# Designing a nanobody against a PAAR motif-containing protein

The target is a PAAR motif-containing protein from Enterobacterales.

Target sequence: MSGPIVTDGDILQFEPQFGHRQVKIPIPGKIIGTGHAQVNGKKVCILGDEKRVTVTATYTTIIHMTPGIGTLTISLLDISQQALQCTSGAALIIKGKRFTAIFTPRVPAMNNTVIPPQPDILTPSLGTGSFITQQNFSTVN

Starting nanobody, numbered sequentially along the chain: QVQLVESGGGLVQAGGSLRLSCAASGSTSNILAMGWYRQAPGKQRELVAAIFDLGTIVYADSVKGRFTLSRDNAKNTVYLQMNSLKPEDTAVYYCNVNKRRDYWGQGTQVTVSS

Predicted structure:
């Protein structure tokens, strides 16, 4: 697997469609790198760092136009986003393709056009996202 | 529209196994993910396992190592092999297809007796 190494502070870009929900992110999420090596003064991200990502988002659905609030998390990195060239530690995270993601509602979106107002279900939705790397010169082949 | 047909639920003793199947029909191109959710009485519906278009399979922590999700692309069918079943696995299991919205099956009951 090859591609730019993901480093501390790199931005997460989630696709907005999560099942029946359209998700909107007011403040972009970042990944925190905990690897010991550095690229351009920033720690590399290693496998496991993605598990600590939590991004607050709002959402609507086709019939629930009063926005709800929930949390985006990364469920699993694709194999194209993992590089096993570490000699002694966890795999490096590289840009790769898309990771899988989960949106978990905390405050449901509301349909206020019916009586009584109808909330959206609280079932988590599946979606995807990608890394936006701040550097593209330090790569793994 | 996507239609989902589930089968394979039932009653089983703890430690036993069941295999659920879900066949999707209708407009089945460009499916992002297929999988299973479950809902126990009085609880929220939760993800059990899903397989994505790129082949990545995600599992809930509570089922890892016991449940195996597989897909037959030719038949647009997913299978959930449930081994080492526990009473806590008792729930209605719903097939889900994620294609620009969520499509749901009618649910199949799984009951694990102690």
């Amino acid at each position: 697997m090859s591609g730019p190494i993901v480093t501390d502070g790199d931005i997460l870009q989630f696709e907005p469609q999560f099942g029946h929900r359209q998700v909107k992110i007011p403040i972009p999420g970042k990944i925190i790198g905990t690897g010991h090596a550095q690229v351009n003064g920033k720690k590399v991200c290693i496998l496991g760092d993605e598990k600590r990502v939590t991004v607050t988002a709002t959402y609507t659905t086709i019939i629930h136009m009063t926005p709800g609030i929930g949390t985006l998390t990364i469920s699993l990195l694709d194999i194209s986003q993992q590089a096993l060239q570490c000699t002694s530690g966890a795999a490096l995270i590289i840009k790769g393709k898309r990771f899988t993601a989960i949106f978990t509602p905390r405050v449901p979106a509301m349909n206020n056009t019916v009586i009584p107002p109808q909330p959206d279900i609280l079932t988590p939705s599946l979606g995807t996202g990608s890394f936006i790397t701040q550097q593209n010169f330090s790569t793994v082949n | 529209q996507v239609q989902l047909v589930e089968s394979g639920g039932g009653l089983v003793q703890a430690g036993g196994s069941l295999r659920l199947s879900c066949a999707a029909s209708g407009s089945t191109s460009n499916i992002l993910a297929m999988g299973w959710y479950r809902q126990a009485p009085g609880k929220q519906r939760e993800l059990v396992a899903a397989i994505f278009d790129l082949g990545t399979i995600v599992y809930a922590d509570s089922v890892k190592g016991r449940f195996t999700l597989s897909r037959d692309n030719a038949k647009n069918t997913v299978y959930l092999q449930m081994n080492s079943l526990k009473p806590e696995d008792t729930a209605v299991y719903y097939c889900n297809v994620n294609k620009r919205r969520d499509y749901w099956g009618q649910g199949t009951q799984v009951t694990v007796s102690s």

All structures and effects on binding described here are computed estimates that no experiment has tested.

## CDR3 near target H20

The first trial makes the substitution R101Y in CDR3 of the nanobody, and it is predicted to weaken binding greatly. In the starting design, R101 rests against target H20. With tyrosine there, the model cannot place the nanobody on the target with any confidence. A flexible, positively charged side chain has given way to a rigid, neutral ring, but without a reliable structure the contacts cannot tell us why that matters. The starting design remains the current lead.

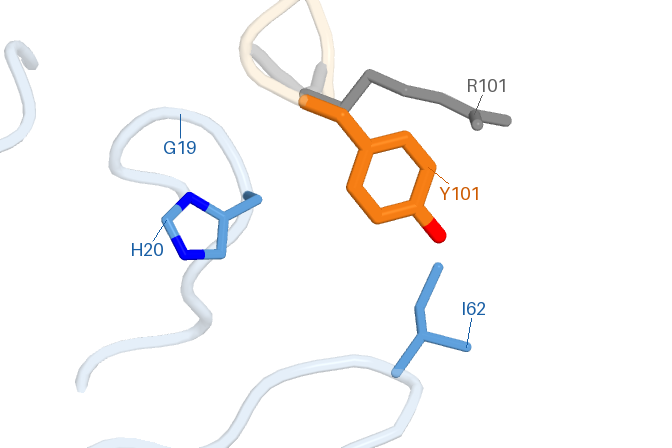
R101Y laid onto the earlier pose near target G19, H20 and I62, with the old side chain in gray, the new one in orange and target residues in blue. In every panel, a dashed line is a polar contact in that particular model; some don't hold up in repeat predictions, and the text doesn't count them.

## CDR1 at the edge of the interface

L32V, in CDR1, comes out behind in the prediction. The nanobody's L32 lightly brushes target R98, G127 and T128, whereas valine keeps only a faint contact with T128. Valine is also hydrophobic, but it is shorter and branches closer to the backbone, so it probably lacks the reach to fill the same space. Leucine stays.

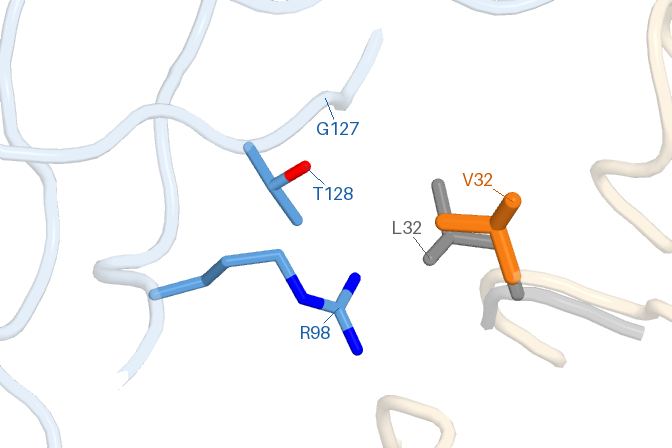
L32V beside target R98, G127 and T128.

With L32K at the same position, the nanobody is less likely to bind, by the model. Lysine has the length that valine lacks, yet it replaces leucine's light touches with no consistent target contact at all. Its charged tip may prefer water, especially with the positive target R98 nearby. The current lead is unchanged.

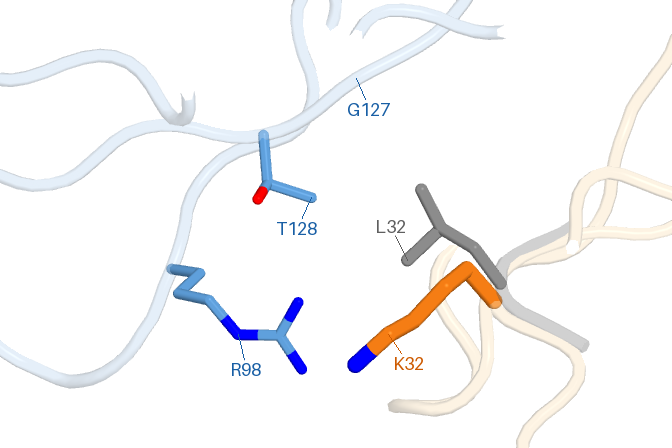
L32K with target R98, G127 and T128.

## CDR2 against target T100 and R98

The next trial, F52M in CDR2, is predicted to strengthen binding. The nanobody's F52 lies across target T100, L126 and T128. Methionine keeps only the contact with T100, and nanobody T56 loses its own contact with that residue.

The gain therefore comes with fewer contacts, which by themselves do not explain it. One possibility is that a flexible hydrophobic side chain fits against these target strands with less strain than a rigid ring. F52M is carried forward in the current lead.

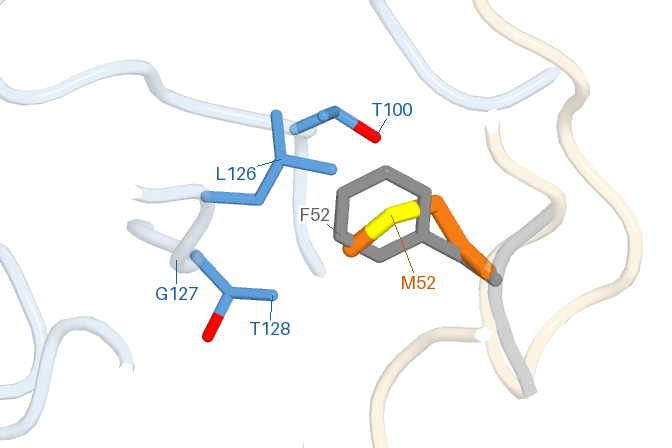
F52M facing target T100, L126, G127 and T128.

One residue along, D53W falls far behind in the prediction. The nanobody's D53 forms a salt bridge with target R98, and the tryptophan variant has no dependable bound structure. The substitution removes a complementary negative charge and adds a very bulky side chain. Either could be responsible, and this trial cannot separate them. Aspartate is retained.

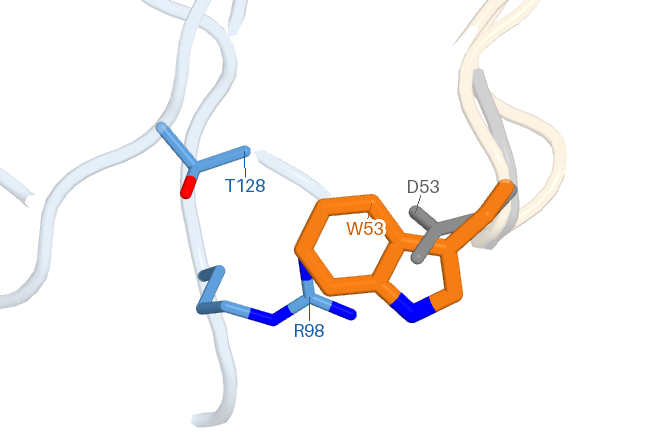
D53W laid onto the earlier pose beside target R98 and T128.

## CDR3 and the target loop at G19 and H20

The D102E variant is predicted to bind much more weakly. In the current lead, D102 sits against target G19 and hydrogen-bonds to both the backbone and the side chain of H20. Glutamate instead contacts target R106 and forms a salt bridge with it, which suggests that the nanobody has moved to a different site.

The two acids carry the same charge and differ by a single methylene group. Hydrogen bonds are sensitive to distance and angle, so that extra length may be enough to spoil the fit at H20. D102 is kept.

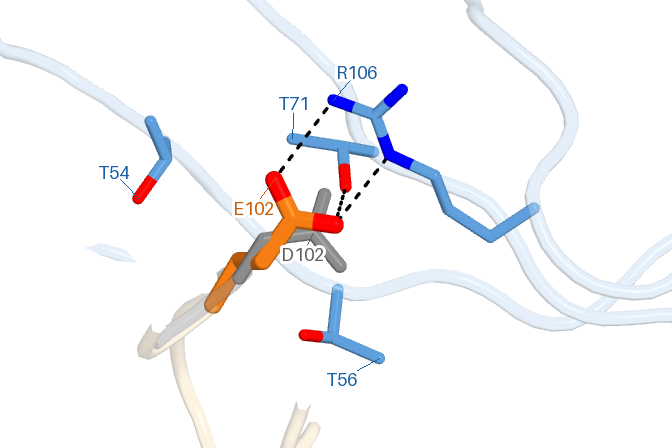
D102E near target T54, T56, T71 and R106, with the old binder laid onto the new pose.

## CDR2 and CDR1 along the target strands

I57V, in CDR2, leaves predicted binding essentially unchanged. Isoleucine and valine both just graze target L76. Each is hydrophobic and branched near the backbone, and the methyl group that distinguishes them appears to do little at this interface. The current lead keeps I57.

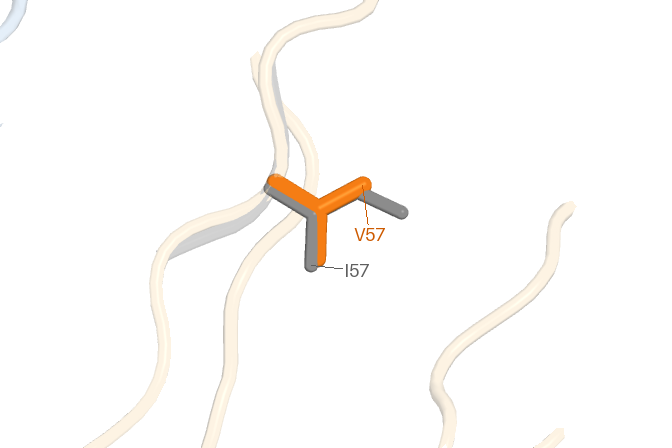
I57V, with no target residue close enough to be drawn.

In CDR1, A33Y is predicted to weaken binding. The small A33 only skims target L126. Tyrosine presses against G19, S125 and L126 and hydrogen-bonds to the L126 backbone. Other contacts appear as well: nanobody L32 meets target Q17, M52 meets L126, and N98 meets G19.

The losses are in CDR2, where D53 gives up its salt bridge with target R98 and L54 leaves target K97 and R98. The large ring seems to shift the nanobody, gaining local contacts at the expense of more valuable ones. This is why a substitution has to be read across the whole interface. Alanine stays.

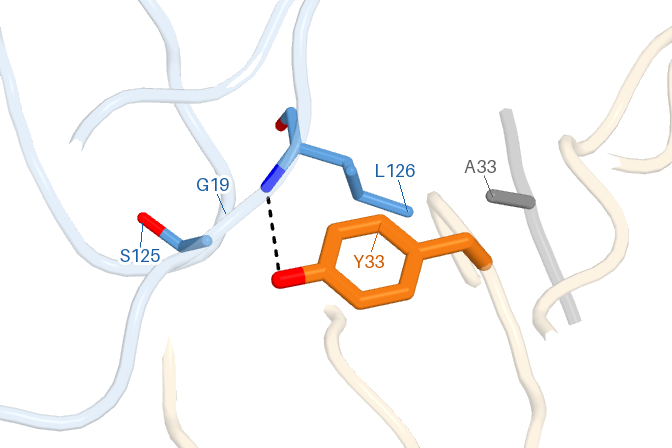
A33Y with target G19, S125 and L126.

T56N, in CDR2, comes out ahead in the prediction. The nanobody's T56 already touches target L76 and hydrogen-bonds to D78. Asparagine preserves both interactions and also nestles against D78, while nanobody V58 gains a contact with target S75.

The modest, polar side chain suits a spot beside an aspartate. Since the hydrogen bond was already present, the benefit may come from the way this stretch of CDR2 settles once threonine's branch near the backbone is gone. The current lead now carries F52M and T56N.

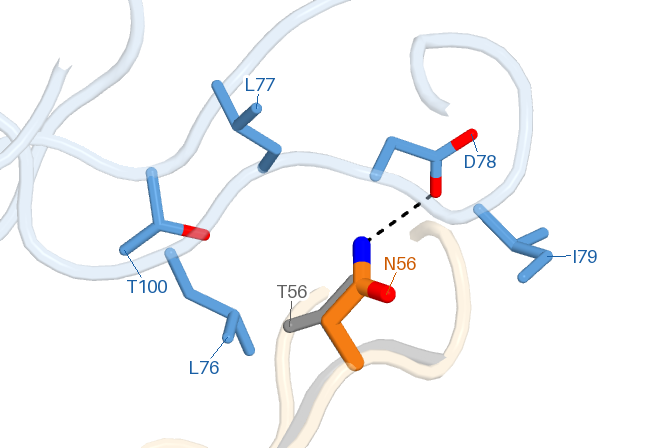
T56N among target L76, L77, D78, I79 and T100.

## CDR3 beside target G19

R101Y is tried again, now on the current lead, and predicted binding hardly changes. Here the backbone of nanobody R101 hydrogen-bonds to the backbone of target G19. Tyrosine preserves that bond and adds contacts with target H20 and I62, while nanobody N56 loses its close packing against D78.

A bond between backbones needs no particular side chain, which may explain the tolerance. The same substitution was predicted to be very damaging in the starting design, so an outcome can depend on residues elsewhere in the binder. R101 is retained.

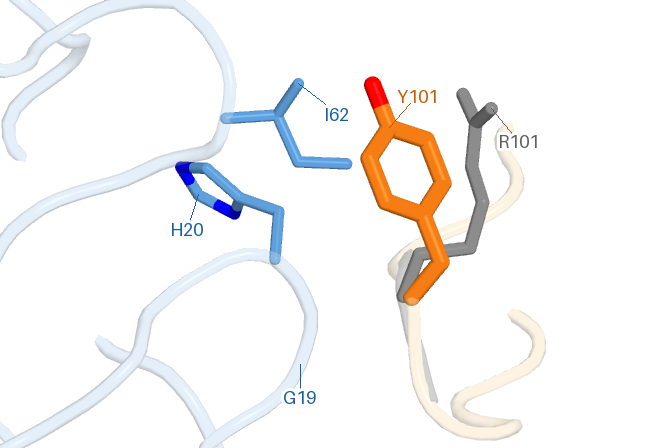
R101Y next to target G19, H20 and I62.

## CDR2 from target L76 to T100

L54F comes out about level with the current lead in the prediction. The nanobody's L54 lies against target K97 and R98, whose long side chains offer nonpolar surface below their charged tips. Phenylalanine keeps R98 and trades K97 for D78 and T128.

Nearby, nanobody N56 exchanges its hydrogen bond to D78 for bonds to target T100 and the L76 backbone, and V58 loses S75. The gains and losses apparently cancel, and leucine stays.

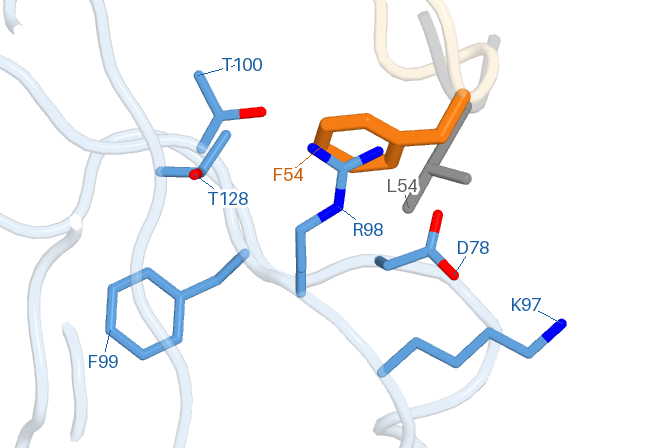
L54F with target D78, K97, R98, F99, T100 and T128.

M52A makes the nanobody far less likely to bind, by the model. Methionine rests on target T100, but with alanine no trustworthy complex emerges. A lone methyl group probably leaves a gap between the two proteins. Although the move from phenylalanine to methionine was favorable, the position still seems to need substantial hydrophobic bulk. M52 remains.

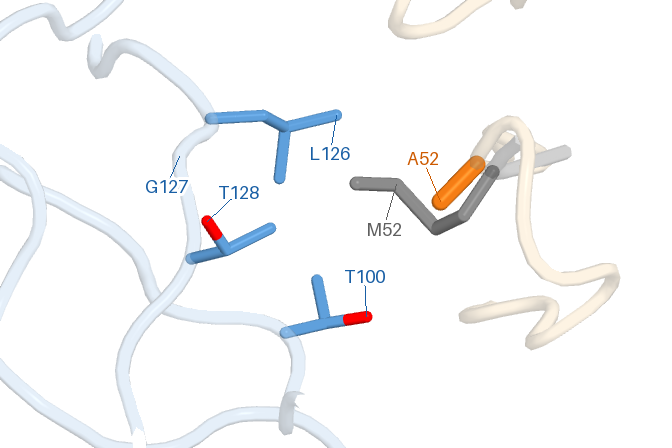
M52A laid onto the earlier pose near target T100, L126, G127 and T128.

The N56Y substitution is predicted to weaken binding severely. Asparagine fits against target L76 and D78 and hydrogen-bonds to D78, whereas the tyrosine variant cannot be docked convincingly. Tyrosine can also donate a hydrogen bond, but its hydroxyl sits at the far end of a large ring, for which there is probably too little room. The current lead keeps N56.

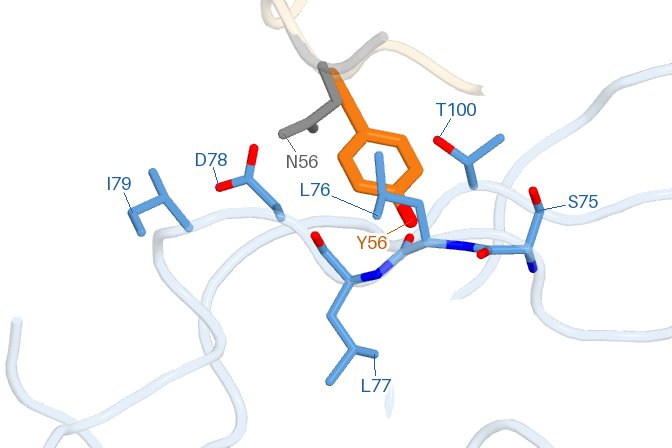
N56Y laid onto the earlier pose beside target S75, L76, L77, D78, I79 and T100.

## CDR1 near target G127 and T128

L32N lands far behind the current lead in the prediction. Leucine makes glancing contacts with target R98, L126, G127 and T128, and with asparagine the model settles on no reliable arrangement. The two residues are similar in shape, which points to polarity as the difficulty. Leucine may also help hold CDR1 in shape, though the contacts do not show this. It is kept.

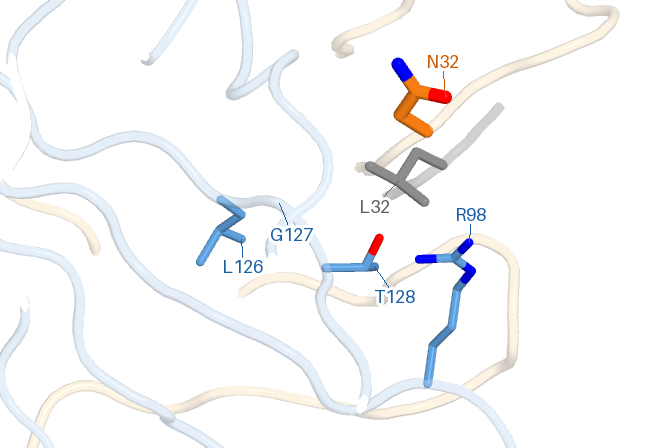
L32N with target R98, L126, G127 and T128.

## The loops facing target D78 and G19

N56G makes little difference to predicted binding. Glycine gives up asparagine's packing and hydrogen bond at target D78 and retains only a light touch on L76. Meanwhile nanobody L54 moves against D78, and L32 against target T128.

The hydrogen bond from position 56 is therefore dispensable in the model, perhaps because other residues compensate. Glycine and asparagine both tolerate backbone angles that threonine disfavors, so backbone freedom may be their shared advantage. N56 stays in the current lead.

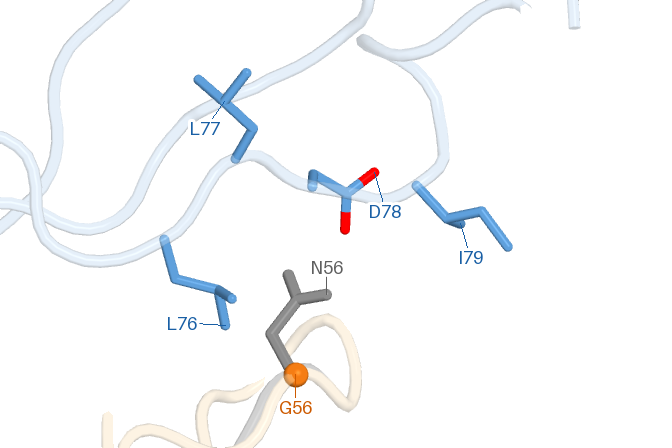
N56G near target L76, L77, D78 and I79.

In CDR3, R101Q is predicted to bind about as well as the current lead. The backbone hydrogen bond between R101 and target G19 gives way to faint contacts with G19 and H20, and nanobody V58 loses target S75. Neither the positive charge nor that bond appears essential in this background. With no gain to carry forward, R101 remains.

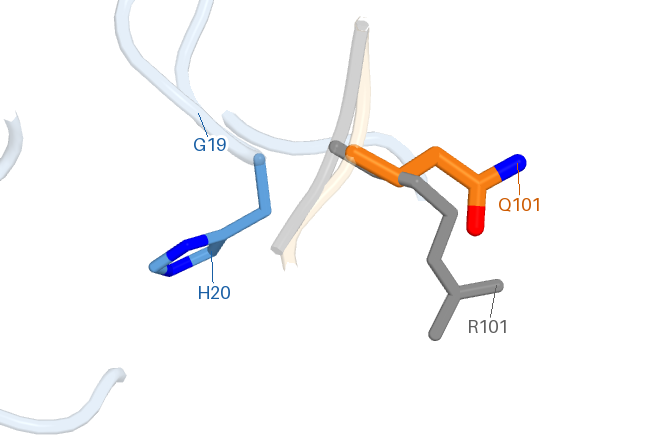
R101Q beside target G19 and H20.

## CDR1 and CDR2 around target T128

With L32Q, the nanobody is predicted to bind far more weakly. Glutamine abandons leucine's light contacts with target R98, L126, G127 and T128, and only grazes Q17. Nanobody M52 gains target L126 and N98 gains G19, but D53 loses its salt bridge with R98, L54 loses K97, and N56 loses its hydrogen bond to D78.

The pattern resembles A33Y: a substitution in CDR1 is accompanied by a loosening of CDR2. L32 may thus help position the loops, despite touching the target so lightly. Leucine stays.

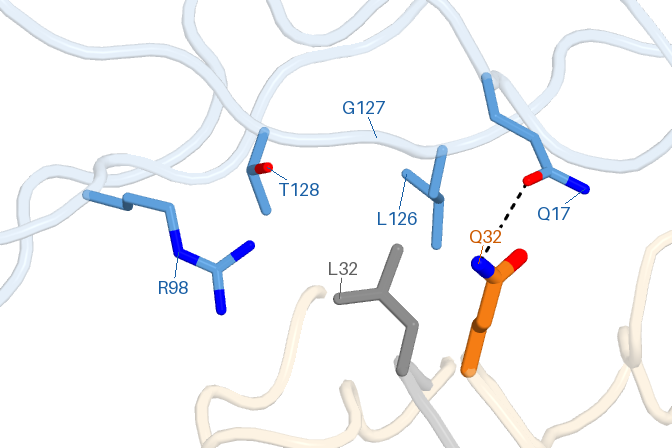
L32Q with target Q17, R98, L126, G127 and T128.

M52K is much less likely to bind, by the model. Methionine's contact with target T100 is replaced by no credible bound structure. Lysine is similarly long and flexible, but it would bring a positive charge into a probably sheltered spot near target R98. Length alone seems insufficient, and M52 is retained.

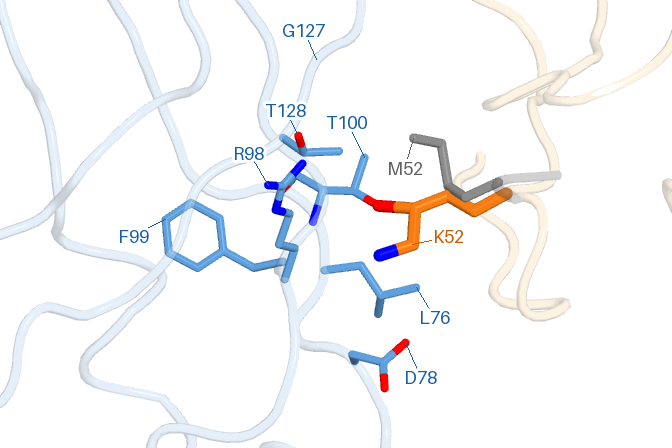
M52K laid onto the earlier pose near target L76, D78, R98, T100 and T128.

## What this target wants from a binder

The best design overall carries F52M and T56N. It comes out far ahead of the starting nanobody in the prediction, and its interface is modeled with confidence.

Final nanobody: QVQLVESGGGLVQAGGSLRLSCAASGSTSNILAMGWYRQAPGKQRELVAAIMDLGNIVYADSVKGRFTLSRDNAKNTVYLQMNSLKPEDTAVYYCNVNKRRDYWGQGTQVTVSS

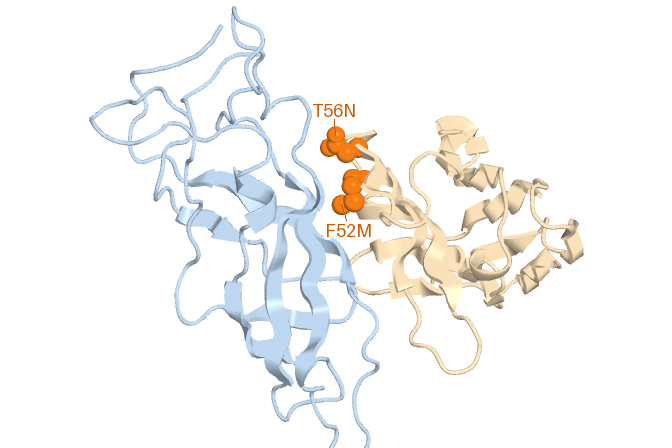
The final complex, with the target in pale blue, the nanobody in pale orange and the side chains that differ from the start as orange spheres.

In CDR2, the predictions favor a flexible hydrophobic side chain at position 52 against target T100, with methionine the best tried. They favor keeping D53 paired with target R98, since variants that lose this salt bridge fall behind. Position 54 accepts leucine or phenylalanine beside R98. Position 56, near target L76 and D78, does best with asparagine or glycine, while V58 covers target S75, L76 and T100.

In CDR3, the predictions favor the short acid D102 at target G19 and H20. The nanobody's N98 hydrogen-bonds to the target L126 backbone, and the R100 backbone to target Q17. Position 101 is tolerant once both CDR2 substitutions are present. In CDR1, leucine at 32 and the small alanine at 33 are preferred. Framework residues Y37, Q44, R45, L47 and W104 meet the target stretch from L122 to L126, but like V58, N98 and R100 they are never varied, so their preferences are unknown.

The predictions argue against large rings at nanobody positions 33, 53 and 56, a tiny or positively charged residue at 52, a shorter or polar residue at 32, and a longer acid at 102. They favor a close fit that preserves the contacts at target R98 and H20 over additional contacts that disturb them.